An aspartate on a helix of ribonuclease VapC, from a Terrabacteria-group organism, marked one side of the site our nanobody was modelled against. A second aspartate lay a turn away, and beyond them ran a largely hydrophobic patch of loop and helix. All structures here, and every gain, loss or tie, were computed rather than measured.

Target: MIYFDTSALVKLVCEEPETKALRAWMDERPTAGRATSSLARVELIRAVRHEGDAAIRLASMILVELDNVTMTFDLLDTAGALPFQLKSLDAIHLTSAMRFRGDLEAFVTYDRRLATAAHDAGLPVAAPA

Starting nanobody: QVQLQESGGGLVQAGGSLRLSCAASGRTFSIITVGWFRQAPGKEREFVAAVYPDVDFTYNADSVKGRFTISRDNAKNTVSLQMNSLKPEDTAVYYCAALARGSGSLSGYNYWGQGTQVTVSS

In silico complex, binder last:
Amino acid sequence: MIYFDTSALVKLVCEEPETKALRAWMDERPTAGRATSSLARVELIRAVRHEGDAAIRLASMILVELDNVTMTFDLLDTAGALPFQLKSLDAIHLTSAMRFRGDLEAFVTYDRRLATAAHDAGLPVAAPA
Amino acid sequence: QVQLQESGGGLVQAGGSLRLSCAASGRTFSIITVGWFRQAPGKEREFVAAVYPDVDFTYNADSVKGRFTISRDNAKNTVSLQMNSLKPEDTAVYYCAALARGSGSLSGYNYWGQGTQVTVSS
């Protein structure tokens, strides 16, 4: 399983310096499941909507292709209790990825604070560039 | 609504080991995290280790990393702290604590055990 936070998903919608490396890295892992939080239905759309309708449509297609981790009360309570200094939305991404446990092949983020917390939580962090 | 009871404290020589246990009873299904804290005479209570059952995650304070291991036995509703390579500065009263859903606490553990004394002699 590969988990993407919104910073990673933006690079798949918008052409950024890391986009080619990220796509190549994903192409090397064609059988891995791909997941994000249901938060991405808000975060990704709001992050790319200024790029126009084509970007919104691509973001929507990407979200349909990913497994979305539901924000249950148990998940949110755990995210609120984690010991890391993170923004609330980042804590939800981290907790969502931790639910895959030993099945997680990578946690993909380009947010430095979230990457540090994910590494400290024992997750296999990646930021292809 | 959660009750916690520590056991396994005592006197041990430096370099020795102890295993603390925390038995939980009551509404244990609501527990978000269980942790160990310690308080030495004249010092503030400090965090030692915690387990987050929902994500099977454990976390240790830097001062005990590599020496202490927290673990959970779901079948017995117990959380244990294996303490190895003990030092005189580990001497303290050790408390088991839990954060439970619906406790009204915004940021802290809201259920506490009575404490168990650990004394490490040089």

Numbering runs sequentially along each chain, and changes are always the nanobody's. Each mutant was built on, and compared with, the best design so far, the reference.

We began with Tyr52→Ile, Asp54→Lys and Val55→Thr in CDR2, plus Leu99→Ile in CDR3. Tyr52 had hydrogen-bonded to the target's Ala81 backbone and lain along Ala81–Pro83; Asp54 paired with Arg99, Val55 touched Thr78 and Met98, and Leu99 grazed Ala81. Together, these seemed very unfavorable to predicted binding. No reliable pose emerged, so the cause stayed open.

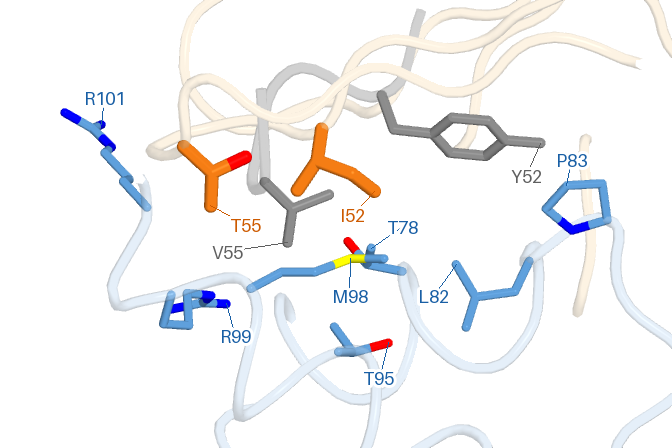
Tyr52→Ile and Val55→Thr near the target's Thr78, Leu82 and Met98, with old side chains gray, new ones orange and target residues blue. Dashes in these pictures mark polar contacts in a single prediction; some don't hold up in repeat predictions, and the text doesn't count them.

Next came Asp56→Phe and Arg101→Asn. Asp56 had brushed the target's Arg101, while the nanobody's own Arg101, in CDR3, formed salt bridges with Asp74 and Asp77. The computed call was much worse. The mutant could not be placed confidently, perhaps because those bridges were gone.

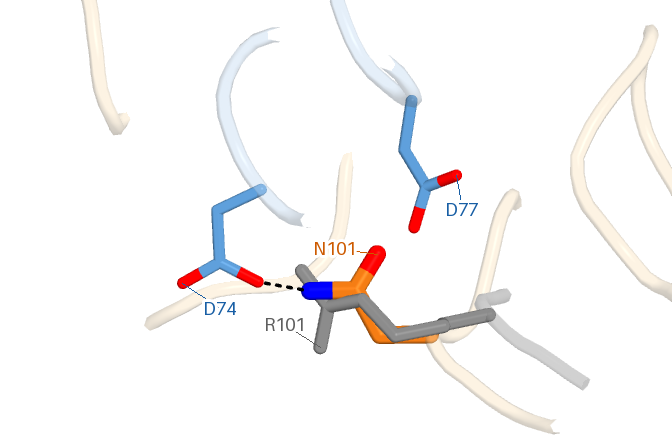
Arg101→Asn beside the target's Asp74 and Asp77.

Ile32→His, Phe57→Val and Tyr59→Phe followed. Ile32, in CDR1, had rested on the target's Asp77, Phe57 on Leu82, Pro83, Phe84, Met98 and Ala121, and Tyr59 on Pro83. Our model suggested that the trio severely hindered recognition. The pose was uncertain, but valine plausibly covered too little of the hydrophobic patch.

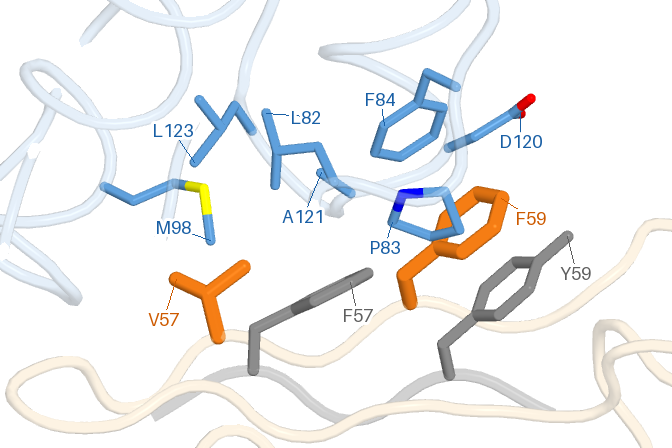
Phe57→Val and Tyr59→Phe by the target's Pro83, Phe84 and Met98.

Tyr52→Ile, Tyr59→Phe and Arg101→Asn were then combined, altering contacts with the target's Ala81–Pro83 and both aspartates. We expected far weaker binding than the reference's. Without a dependable pose, no one change could be blamed.

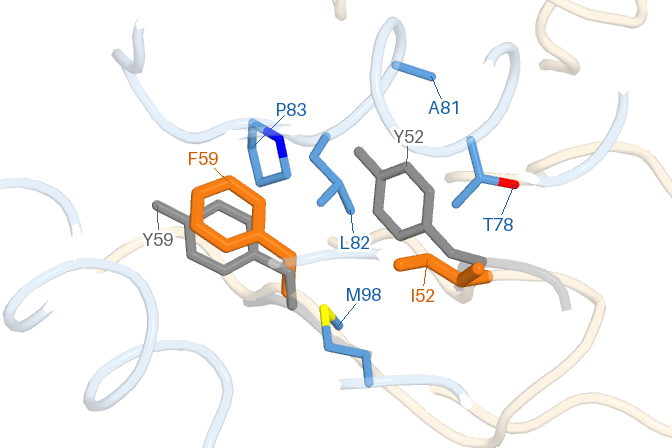
Tyr52→Ile and Tyr59→Phe, laid onto the earlier pose, near the target's Ala81 and Pro83.

Ile32→Ser, Asp54→Tyr, Phe57→Leu and Tyr59→Trp replaced residues facing the target's Asp77, Arg99, hydrophobic patch and Pro83, respectively. Predicted affinity fell steeply. The complex was again unresolved; losing the ring at 57 was one possible cause.

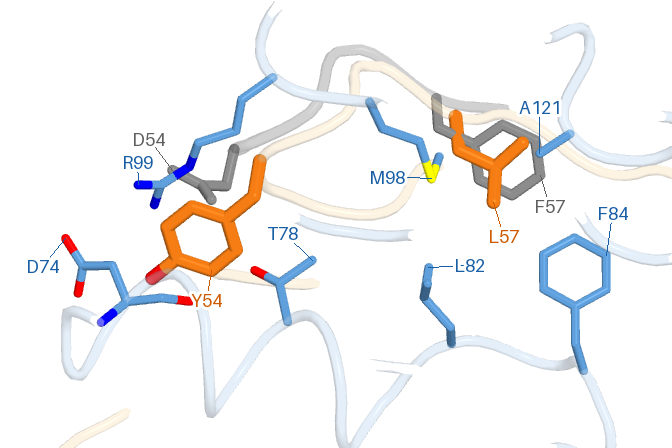
Phe57→Leu and Asp54→Tyr, laid onto the earlier pose, near the target's Met98 and Arg99.

Asp54→Tyr was also paired with Ser103→Met in CDR3. Asp54 had bridged to the target's Arg99 but sat near the like-charged Asp74; Ser103 had no regular partner. The pair appeared favorable to predicted binding and became the reference. Tyr54 lay against the target's Asp74, Leu75, Thr78 and Arg99, hydrogen-bonding to Thr72 and, through backbone, to Arg99. Met103 made no lasting contact, so added packing and relieved repulsion at 54 were the likelier explanation. The nanobody's Arg101 traded its Asp77 bridge for contact with Phe73.

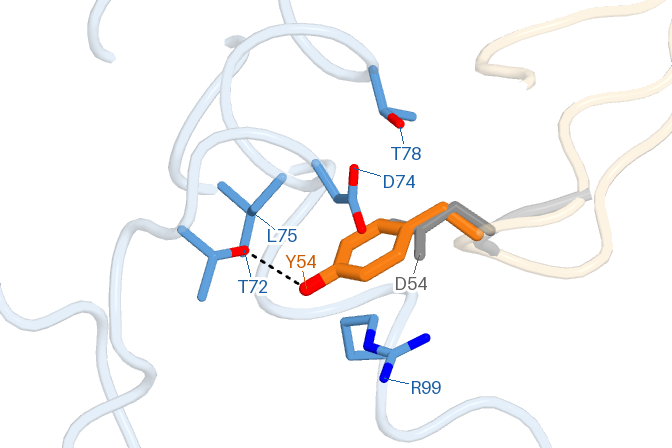
Asp54→Tyr among the target's Thr72, Asp74, Leu75, Thr78 and Arg99.

Tyr52→Leu and Arg101→Ser removed a hydrogen bond to the target's Ala81 and the remaining bridge to Asp74. The modelled verdict was much worse. No convincing pose remained to show which loss mattered.

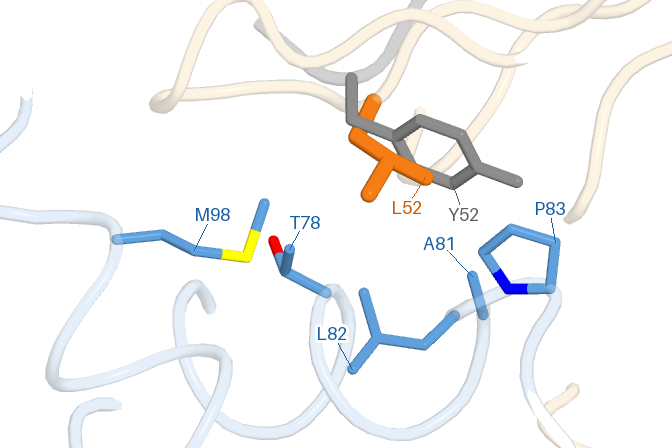
Tyr52→Leu beside the target's Ala81, Leu82 and Pro83.

Phe57→Tyr with Arg101→Ser altered the ring on the target's hydrophobic patch and removed the same bridge. Our model suggested badly impaired recognition. This mutant also lacked a trustworthy pose, hinting that this reference depended on its arginine.

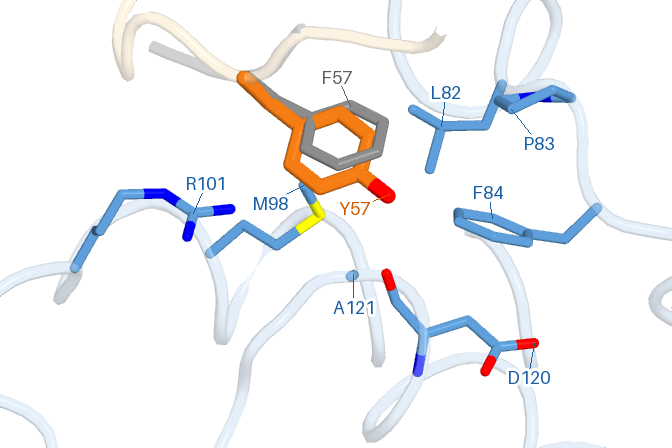
Phe57→Tyr, laid onto the earlier pose, by the target's Phe84, Met98 and Ala121.

Tyr52→Leu and Phe57→Tyr were then joined by Thr33→Ala in CDR1 and Ser107→Arg in CDR3. The first two sites had spanned the target's Ala81–Phe84; the others had no steady partners. We expected stronger binding, and all four changes were carried forward. Leu52 touched the target's Ala81 and Leu82 without the hydrogen bond, Tyr57 kept the old ring's contacts, and Ala33 and Arg107 stayed unengaged. The nanobody's Arg101 regained its Asp77 bridge, though Tyr54 lost Thr72. These contacts did not clearly explain the gain.

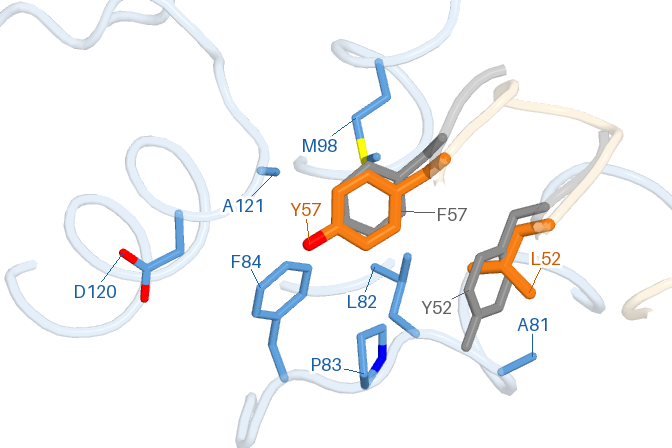
Phe57→Tyr and Tyr52→Leu along the target's Ala81–Phe84 and Met98.

Val34→Met changed a CDR1 residue with no stable contact, while Arg101→Ser removed bridges to the target's Asp74 and Asp77. Predicted affinity went down. Met34 found no partner and Ser101 only skimmed the aspartates, apparently too little to replace the bridges.

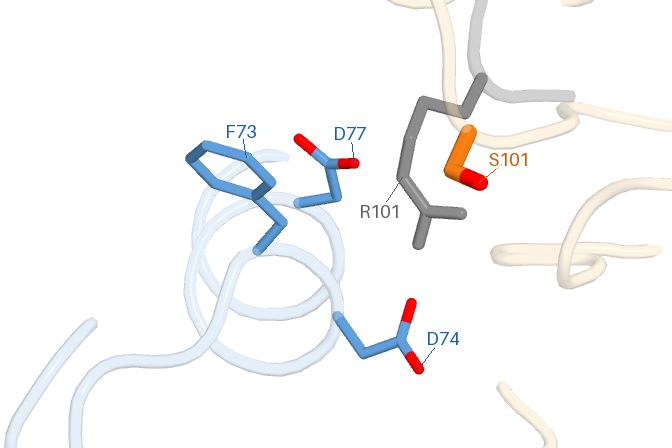
Arg101→Ser near the target's Phe73, Asp74 and Asp77.

Arg101→Ser was next combined with Phe29→Ser in CDR1 and Leu99→Glu. Besides the arginine's bridges, only Leu99's faint touch on the target's Ala81 was at stake. The combination seemed favorable to predicted binding and became the reference. Ser101 now hydrogen-bonded to the target's Phe73 backbone and to Asp77, which Gly102's backbone also bound. Tyr54 added packing on the target's Thr95 and a backbone hydrogen bond with its Arg101. Neither Ser29 nor Glu99 held a contact, so they may have helped indirectly, letting CDR3 settle where serine could be useful.

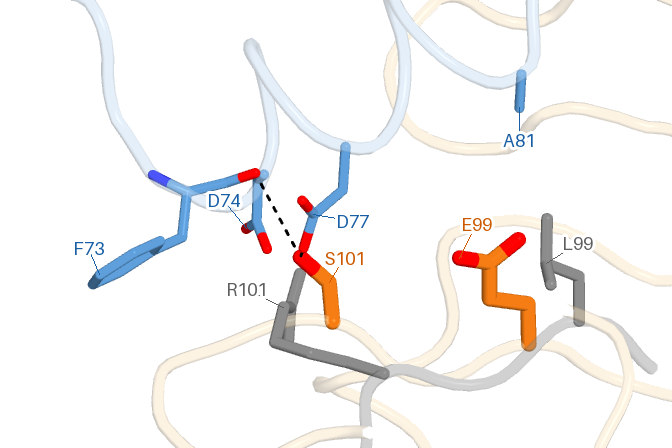
Arg101→Ser and Leu99→Glu near the target's Phe73, Asp77 and Ala81.

Leu52→Ile and Tyr59→Arg changed residues lying on the target's Thr78, Ala81 and Leu82, and on Pro83, respectively. The computed call was far worse. With no credible pose, either branching at 52 or losing the ring on the proline could have been responsible.

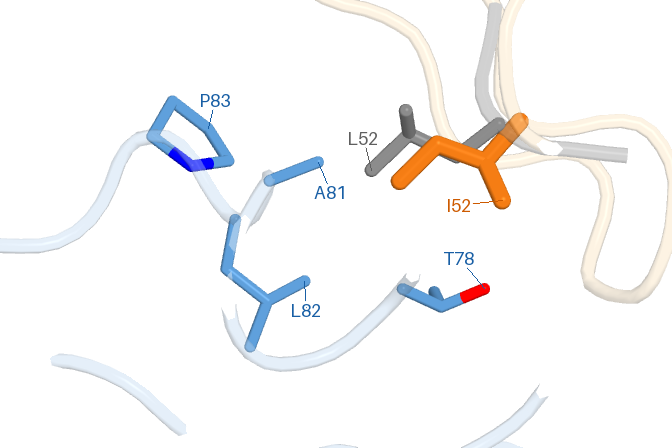
Leu52→Ile, laid onto the earlier pose, beside the target's Thr78, Ala81 and Leu82.

Tyr54→Asp and Ser101→Arg restored two starting residues, replacing broad packing around the target's Leu75 and hydrogen bonds to Phe73 and Asp77. Our model suggested that this greatly hindered recognition. Salt bridges to the target's Arg99 and Asp74 returned, but Asp54 packed only on Thr78, Gly102 lost Asp77, and Met103 lost a contact it had acquired with Phe73. Charge pairing apparently could not replace close fit.

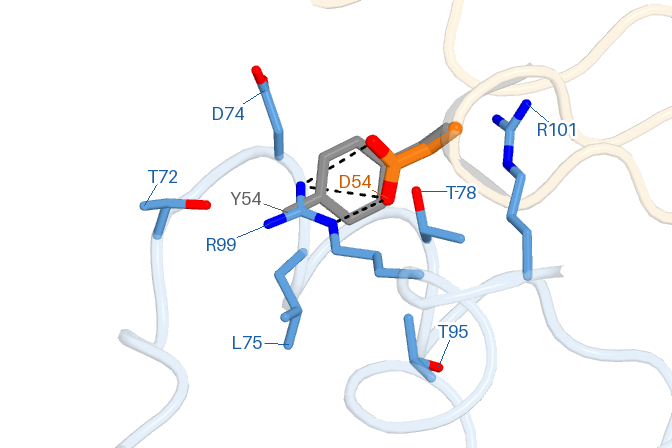
Tyr54→Asp among the target's Asp74, Leu75, Thr78 and Arg99.

Tyr57→Phe was tried with Arg107→Trp. Tyr57 had covered the hydrophobic patch, and Arg107 by now held the target's Asp77 through a salt bridge and a hydrogen bond to its backbone. We expected much weaker binding. Phe57 kept the same partners, whereas Trp107 had none, and Ser101 and Met103 both lost the target's Phe73. That pointed to Arg107 as a likely brace for CDR3.

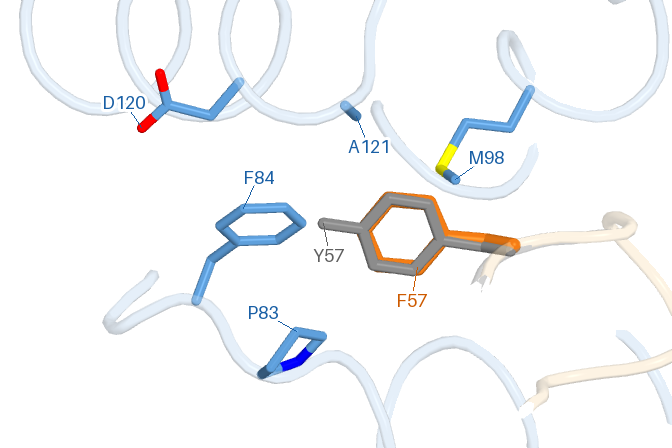
Tyr57→Phe against the target's Pro83, Phe84, Met98 and Ala121.

Tyr54→Val with Ser101→Arg again replaced the ring by the target's Leu75 and the serine on Phe73 and Asp77. Predicted affinity dropped. Val54 packed only on the target's Thr78, and although the new arginine bridged to Asp77, Gly102 and Met103 lost their contacts. The penalty was milder than with Asp54, the only difference between the two mutants, possibly because valine brought no negative charge near Asp74.

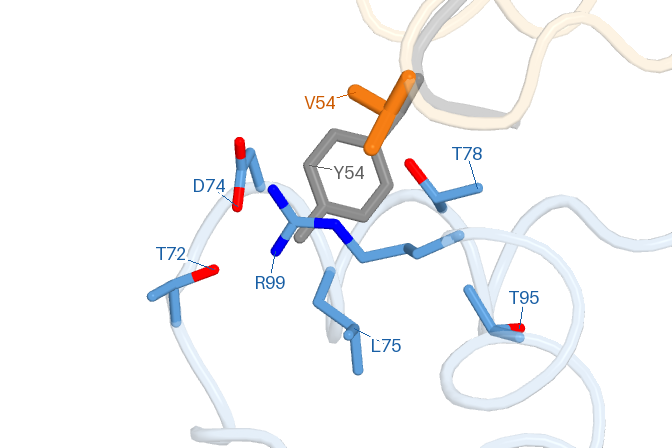
Tyr54→Val near the target's Leu75, Thr78 and Thr95.

Tyr54→Gln, Asp56→Trp, Tyr57→Ile and Gly102→Lys altered both broadly packed rings, a light touch on the target's Arg101, and the glycine bonded to Asp77. The set seemed highly unfavorable to predicted binding. It gave no reliable pose, plausibly because both rings were gone.

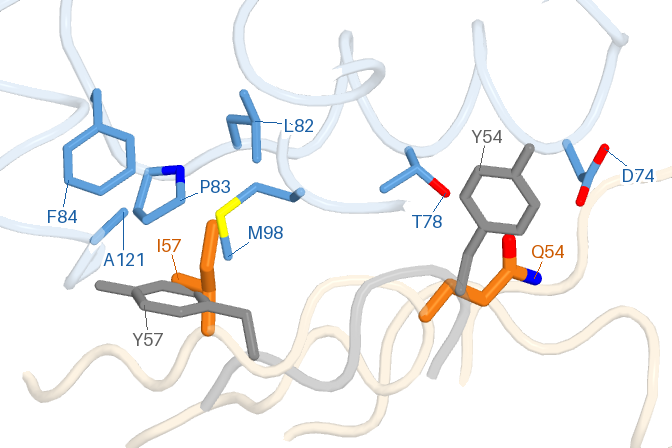
Tyr54→Gln and Tyr57→Ile near the target's Thr78, Phe84 and Met98.

Leu52→Val and Tyr54→Glu changed two residues that had shared the target's Thr78. The modelled verdict was worse. Val52 reached only Leu82, and Glu54 bridged to Arg99 but gave up the ring's other packing. Ser101 also lost its bond to the target's Phe73. Reduced surface coverage probably outweighed the new bridge.

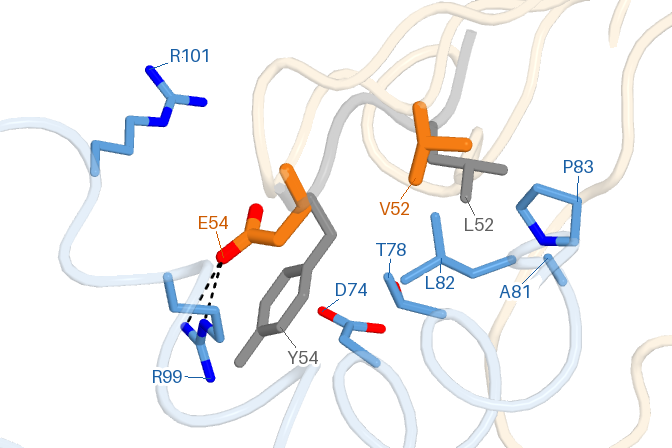
Tyr54→Glu and Leu52→Val near the target's Thr78, Leu82 and Arg99.

Tyr54→Ser, Tyr57→Val, Tyr59→Thr and Met103→Leu replaced residues resting on the target's Leu75, Met98, Pro83 and Phe73, respectively. Our model suggested a severe loss of recognition. No pose could be trusted, perhaps because three small side chains left too much surface uncovered.

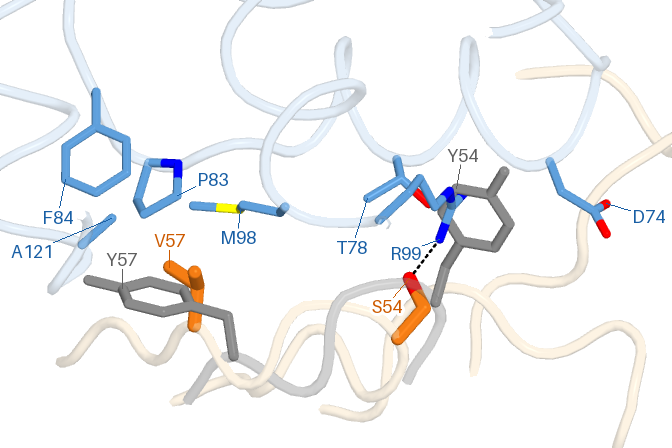
Tyr54→Ser and Tyr57→Val near the target's Thr78, Phe84 and Arg99.

The best design was therefore the reference carrying Phe29→Ser, Thr33→Ala, Tyr52→Leu, Asp54→Tyr, Phe57→Tyr, Leu99→Glu, Arg101→Ser, Ser103→Met and Ser107→Arg. It ranked far above the start, with a confidently predicted interface.

Its sequence: QVQLQESGGGLVQAGGSLRLSCAASGRTSSIIAVGWFRQAPGKEREFVAAVLPYVDYTYNADSVKGRFTISRDNAKNTVSLQMNSLKPEDTAVYYCAAEASGMGSLRGYNYWGQGTQVTVSS

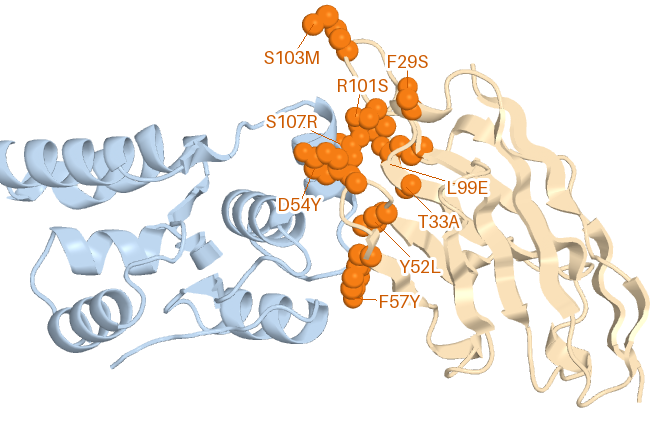
The final complex, with target pale blue, nanobody pale orange and side chains differing from the start as orange spheres.

Overall, the predictions favored broad packing from CDR2: tyrosine at 54 against the target's Asp74, Leu75, Thr78, Thr95 and Arg99, and an aromatic ring at 57 over Pro83, Phe84, Met98 and Ala121. Leu52 and Val55 filled in around the target's Thr78, and Tyr59 covered Pro83. The target's Asp77 was best served by Ser101, the Gly102 backbone and Arg107 together, with Ile32 alongside and Met103 on the target's Phe73. Serine at 101 was favored only in the company of Ser29 and Glu99; elsewhere, mutants lacking the arginine lost ground.

With the caveat that changes always came in groups, the predictions argued against small or charged residues at 54, non-aromatic ones at 57, β-branched ones at 52, and giving up Tyr59 or Arg107. Salt bridges were not worth having at the expense of close packing.